# Fitting a nanobody to a FeoA domain

How can a protein grip a surface where oily side chains, exposed backbone and charged groups lie close together? Nonpolar patches call for a close fit, while polar groups need partners to replace the water they lose. The FeoA domain protein from Eubacteriales poses this problem, here to a 120-residue nanobody.

Target sequence: MRSLAQLERDEKCRVERLLLAGDMKRRLMDLGFTKGTTVTCVLCGSGIKAYLVRGAVIALRNEDADKVPVSEIKN

Starting nanobody: DVQLVESGGGLVQAGGSLGLSCAASGTITNVQLYGWYRQAPGKQREMVATSNSFGLIAYADSAKGRFTISRDNAKNTVYLQMNSLKPEDTAVYYCNYITRDSSGRLRYYWGQGTQVTVSS

Backbone model:
Amino acid sequence: MRSLAQLERDEKCRVERLLLAGDMKRRLMDLGFTKGTTVTCVLCGSGIKAYLVRGAVIALRNEDADKVPVSEIKN
Amino acid sequence: DVQLVESGGGLVQAGGSLGLSCAASGTITNVQLYGWYRQAPGKQREMVATSNSFGLIAYADSAKGRFTISRDNAKNTVYLQMNSLKPEDTAVYYCNYITRDSSGRLRYYWGQGTQVTVSS
């Protein structure tokens, strides 16, 4: 199962769920990291990546992004 | 027509501190993300610290607890306070803005970089 942290630059995916807990889960859900939402990696660095989600750019550490399972976008 | 200029780099002994600044020469609007990146010789450029418009700050594991990002909106200046510096922090440090232009497209602005060298 792929995670958000495994995206390459410009790769798009769909959020499946959040395995995070507590305040970080709540914050990510409020920012649009919810099931079915399309997310694109727009900057990739070691340890941190930036994602375009619902028009906003959010940077996440790979530790947090690894807890966001994603699926491929199918035609 | 926006230019970013980093300053505050230099040579420092391990355990020391440096404060970096990144000044913008023009008006920056619709900021989505701002941050500091670094590139050591032979390595990929990595994110060190970022902050988005919703107040979510992320630090690389190598910087967490030692570096602090901040911004002075009145001066259009982003800062990186670096404490407890280590030789592995030696790199060229770049600031970056990601903005959204009037057509809704993302625009990326990078500075020229400032050298930080930490001697053992």

All structures and binding outcomes here come from computation rather than measurement. Numbering runs sequentially along each chain, without an antibody scheme, and residues belong to the binder unless marked as the target's. Each design is made from, and compared with, the best so far, called the template.

## CDR2 and the target's strands

What does N52→D, in CDR2, do to the starting design?

Prediction: The change is beneficial, and this design becomes the template. N52 only grazes target V57 and I58, whereas D52 rests against target I58 and hydrogen-bonds to the backbone of target A59. Neighboring S53 gains backbone hydrogen bonds with target V57. A carboxylate is a good acceptor and may help seat the loop, although a few nonpolar contacts elsewhere disappear.

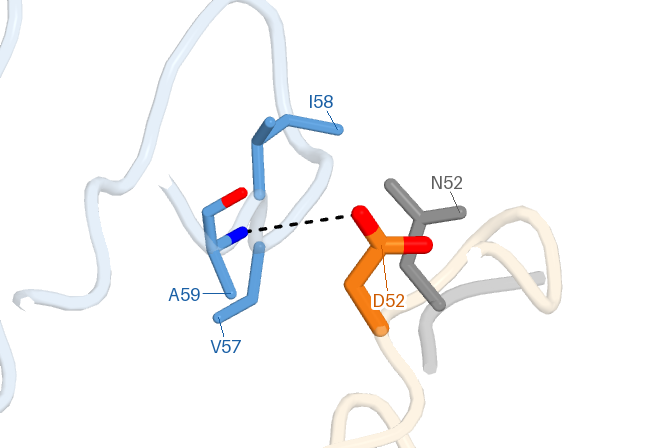
N52→D beside target V57, I58 and A59, with the old side chain gray, the new one orange and target residues blue. Only one of the repeated predictions is pictured each time, with dashes for its possible hydrogen bonds; the discussion ignores those that don't recur across predictions.

How does D52→M compare?

Prediction: It is neutral, so D52 stays. Methionine lies against target I58 and A59, but the hydrogen bond to A59 goes, as do those from S53 to target V57. Added nonpolar contact may offset the polar losses.

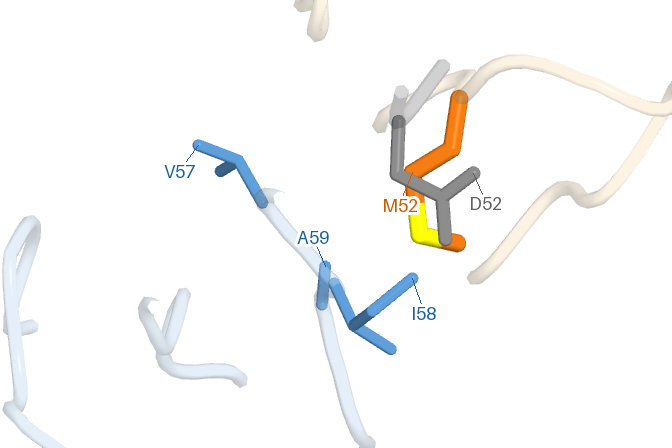
D52→M with target V57, I58 and A59.

What follows from Y59→E, farther along CDR2?

Prediction: Binding is weaker. Y59 hydrogen-bonds through its backbone to target R61, while E59 only brushes target I48 and R61. D52 also loses its hold on target I58 and A59. The new charge finds no salt bridge and may unsettle the loop.

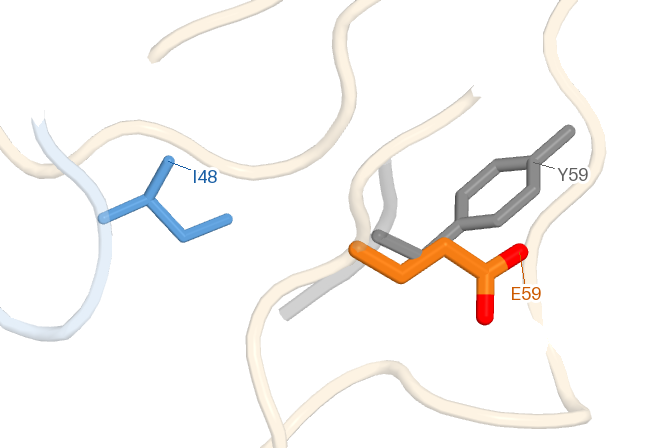
Y59→E with target I48.

What about D52→Y, L56→F and A58→L in CDR2, together with N96→Y in CDR3?

Prediction: The combination is beneficial and becomes the template. Y52 keeps the backbone bond to target A59 and adds a hydrogen bond to target R27, which F56 touches as L56 did. Where A58 scarcely reaches target I48, L58 contacts I48, A59, L60 and R61. Y96 firms up a marginal contact with target L43, and framework R45 gains hydrogen bonds to target S46. Larger side chains plausibly fill gaps, but no single change can take the credit.

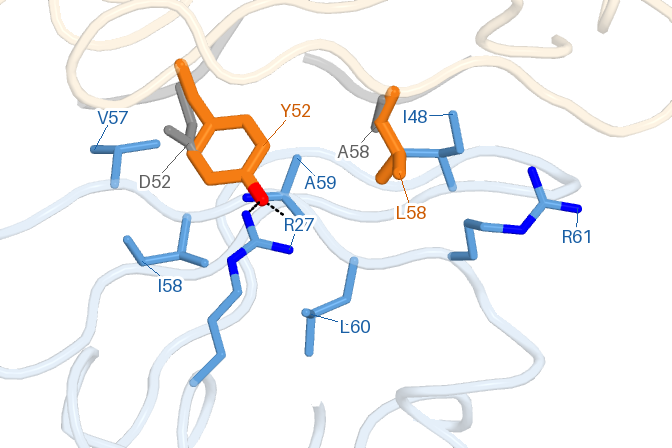
D52→Y and A58→L with target R27, I48 and V57 through R61.

## The loops around target V42, L43 and V57

How does Y108→L, in CDR3, fare?

Prediction: The design is less likely to bind, by the model. Y108 leans on target V42, whereas leucine meets target L43 and I48 with the nanobody in a different pose. The ring may help set the binder's orientation.

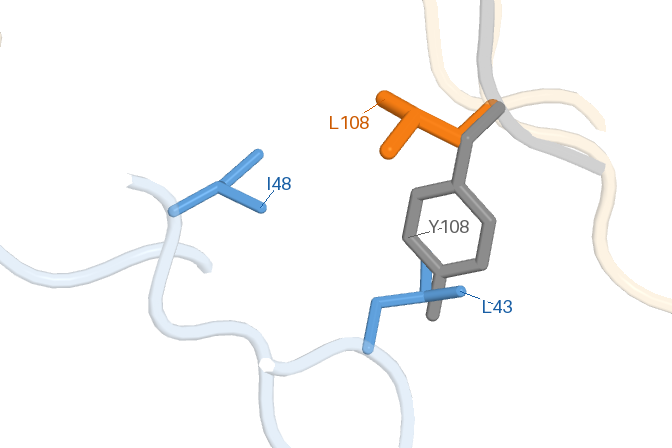
Y108→L with target L43 and I48, the old binder overlaid on the new pose.

What is the effect of Q32→P in CDR1?

Prediction: It is strongly deleterious. Q32 sits against target V57, but with proline the model finds no reliable arrangement of the complex. Proline restricts the backbone and removes its NH, which may distort the loop.

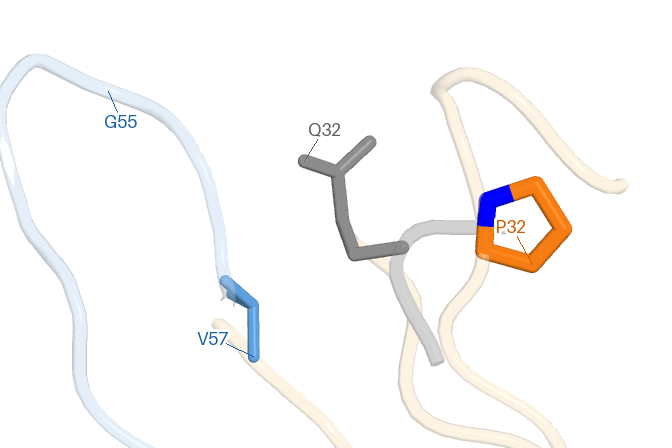
Q32→P with target G55 and V57.

And L33→A, next door?

Prediction: Binding is much weaker. L33 also covers target V57, and the alanine design cannot be placed with confidence. A methyl group is probably too short to fill leucine's space.

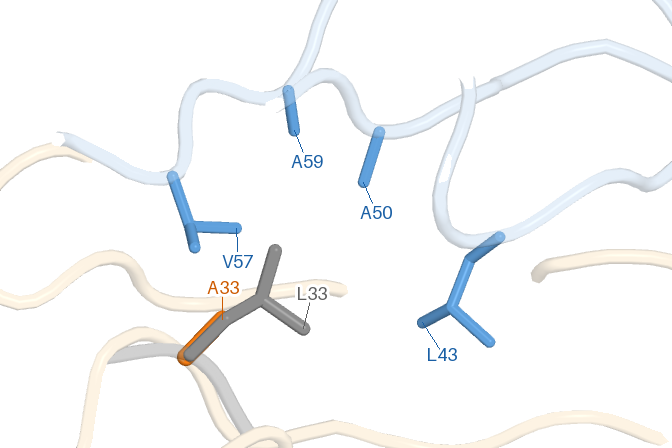
L33→A, overlaid on the template's pose, with target L43, A50, V57 and A59.

What happens when Y52→L joins the CDR3 changes I98→T, R100→F and Y108→G?

Prediction: The set is strongly deleterious, and no dependable complex emerges. In the template, Y52 hydrogen-bonds to target R27 and A59, I98 touches target L43, R100 bonds to the backbone of target G55, and Y108 meets target V42. Polar side chains and nonpolar bulk are removed together, so the cause cannot be singled out.

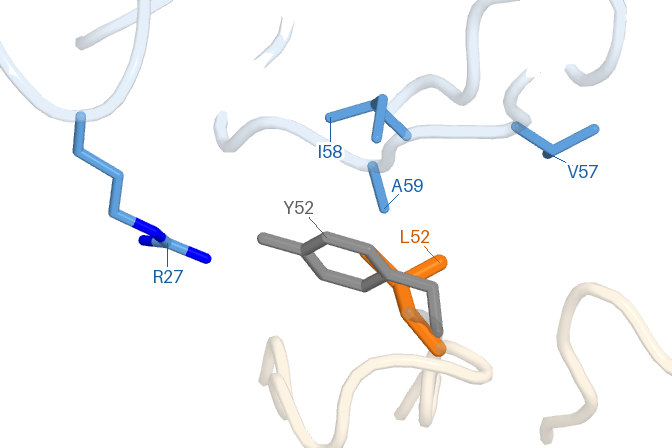
Y52→L, overlaid on the template's pose, with target R27, V57, I58 and A59.

Back in CDR1, what does Q32→L do?

Prediction: This design is far less likely to bind, and its placement is uncertain. Leucine might seem a natural partner for target V57, which Q32 touches. Glutamine's shape or polar tip may matter, though the contacts do not reveal how.

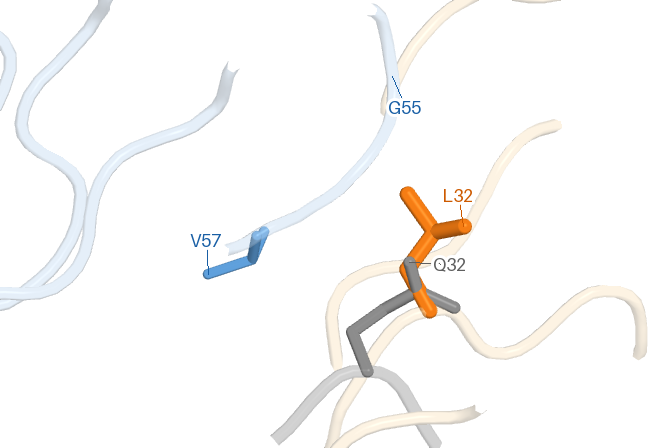
Q32→L with target G55 and V57.

What comes of S53→V in CDR2?

Prediction: Binding is much weaker, with no convincing docked structure. In this template S53 only skims target V57 and I58, so lost contacts explain little. Branched valine may crowd a spot close to the target's backbone.

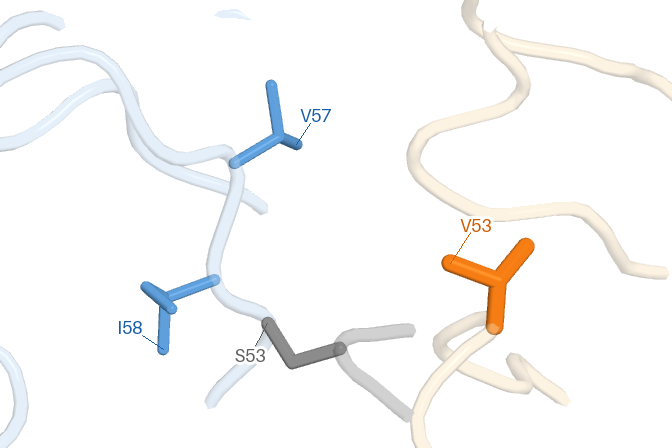
S53→V, overlaid on the template's pose, with target V57 and I58.

How is L33→H received?

Prediction: It is strongly deleterious. The model again cannot settle on a complex once the leucine against target V57 is replaced. Taken with alanine, this polar ring suggests that the position needs both bulk and nonpolar character.

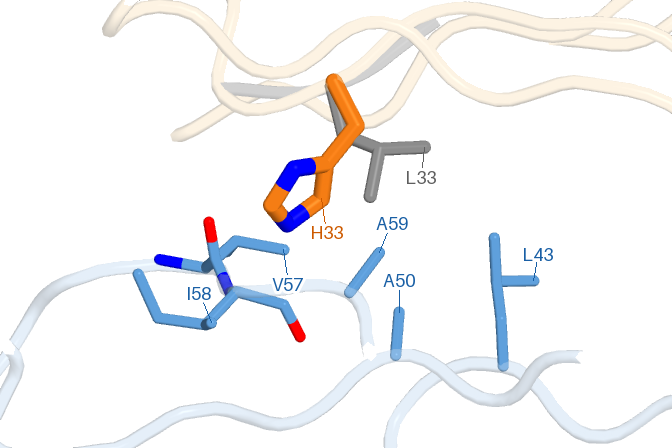
L33→H, overlaid on the template's pose, with target L43, A50, V57, I58 and A59.

## CDR2 near target R27, and the flanking loops

What does Y52→D do in the present template?

Prediction: Binding is stronger, and this design becomes the template. Aspartate gives up tyrosine's contacts with target I58 and A59, but replaces its hydrogen bond to target R27 with a salt bridge. F54 also settles against target L31, A56 and I58. The smaller residue may give F54 room, and the result suggests that the earlier four-change gain came from the other three.

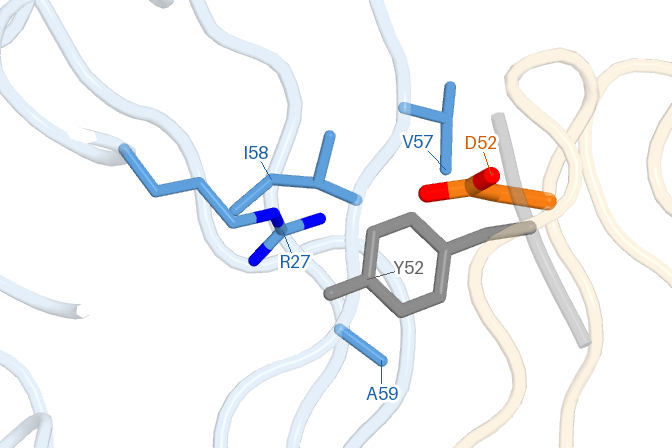
Y52→D with target R27, V57, I58 and A59.

How do D52→P, F56→Y, Y96→R and I98→F behave together?

Prediction: They are strongly deleterious, leaving no trustworthy model of the complex. In the template, D52 and F56 engage target R27, while Y96 and I98 cover target L43. Proline cannot form the salt bridge, and arginine brings charge to a nonpolar patch, but neither effect is isolated.

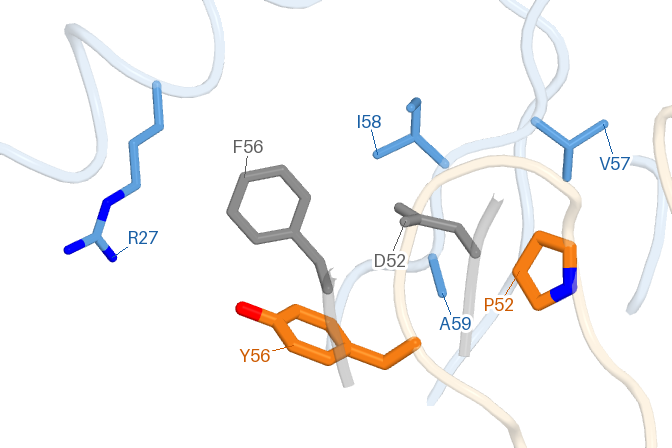
D52→P and F56→Y with target R27, V57, I58 and A59.

What about F56→P with L106→R in CDR3?

Prediction: The pair is neutral and is not carried forward. Position 56 loses its contact with target R27, and position 106 shifts from target V57 to target L52. Meanwhile Q32 and D52 gain hydrogen bonds to the backbone of target G55 and A59, respectively. Gains and losses may cancel.

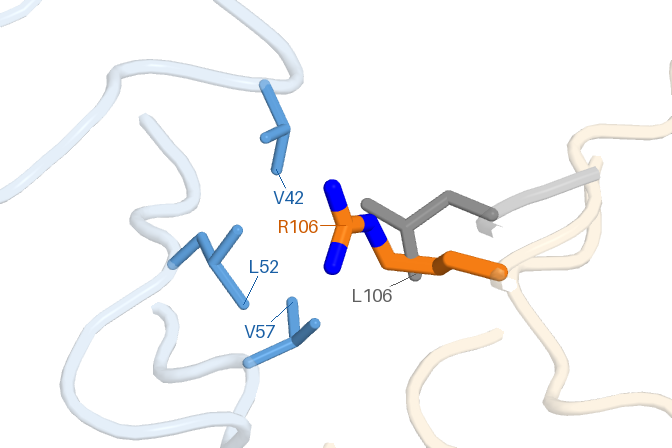
L106→R with target V42, L52 and V57.

What results from F56→A with Y59→I?

Prediction: The design is more likely to bind and becomes the template. A56 hardly reaches target R27, which F56 touches, and I59 retains tyrosine's backbone bond to target R61. Elsewhere, L33 gains target A50, S53 gains target A56, and D52 recovers its bond to target A59, though I98 leaves target L43. The benefit may be indirect, with smaller side chains letting the loop settle.

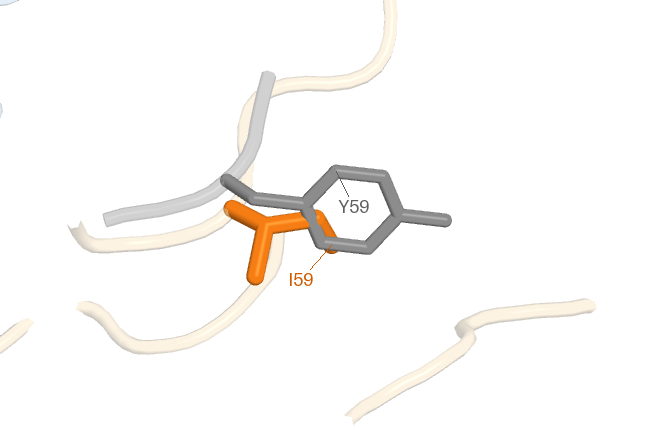
Close-up of Y59→I.

## CDR1 and the far end of CDR2

How do Q32→N and I59→Y affect the template?

Prediction: Binding is weaker. N32 still touches target V57, and Y59 keeps the backbone bond to target R61. Framework M47 loses contact with target G45, but the contacts otherwise explain little, and either change could be responsible.

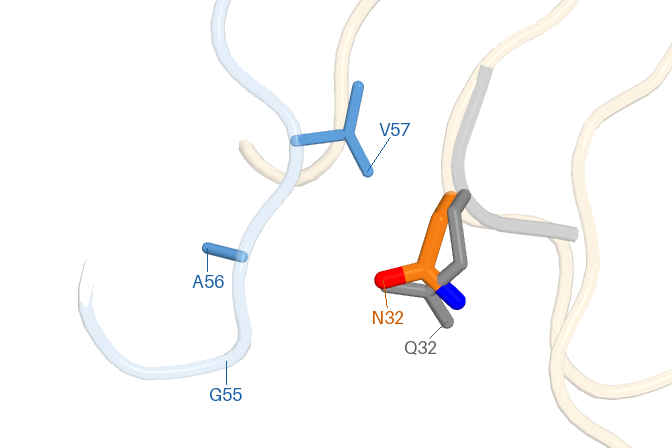
Q32→N with target G55, A56 and V57.

What does L58→N do?

Prediction: It is deleterious. Leucine nestles against target I48, A59 and L60, while asparagine bonds to the backbone of target A59 and touches target R61. The bond from I59 to target R61 also disappears, along with contacts from L33 and M47. A new hydrogen bond apparently cannot repay the lost nonpolar fit.

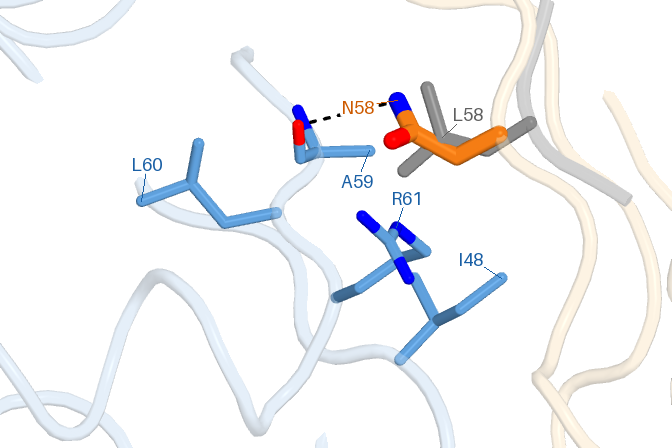
L58→N with target I48, A59, L60 and R61.

## The whole interface

The best design overall is the one that introduces F56→A and Y59→I. It differs from the start by N52→D, L56→A, A58→L, Y59→I and N96→Y. Its predicted binding is far stronger, and its interface is modelled with confidence.

Final nanobody: DVQLVESGGGLVQAGGSLGLSCAASGTITNVQLYGWYRQAPGKQREMVATSDSFGAILIADSAKGRFTISRDNAKNTVYLQMNSLKPEDTAVYYCYYITRDSSGRLRYYWGQGTQVTVSS

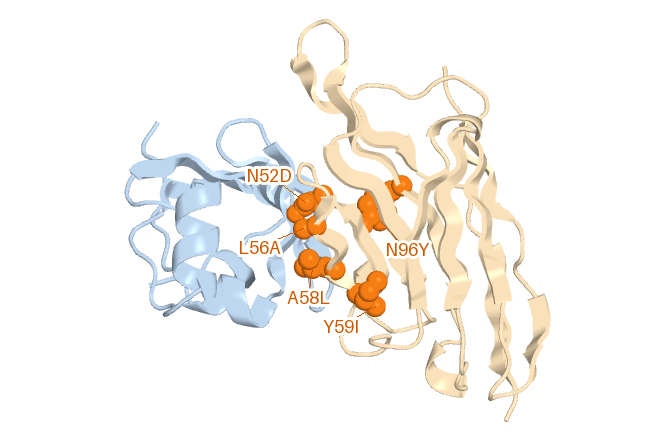
The final complex, with the target pale blue, the binder pale orange and side chains that differ from the start as orange spheres.

## What this target wants from a binder

The predictions favor nonpolar cover over the target's strands. Leucine suits position 33, against target A50 and V57, and position 58, against target I48, A59 and L60. F54 covers target L31, A56 and I58, while M47, Y96 and W110 gather around target L43. Tyrosine is preferred to leucine at 108, beside target V42.

They also favor hydrogen bonds along the target's backbone, from D52 to target A59, S53 to target V57, R100 to target G55 and R45 to target S46. Aspartate is the preferred residue at 52, although methionine matches it in one setting and its salt bridge to target R27 is absent from the final model. Target R61 pairs with D61 and with the backbone of I59. Position 56 needs no large side chain, and glutamine remains the best-supported choice at 32.

The predictions argue against proline or leucine at 32, alanine or histidine at 33, valine at 53, asparagine at 58 and glutamate at 59.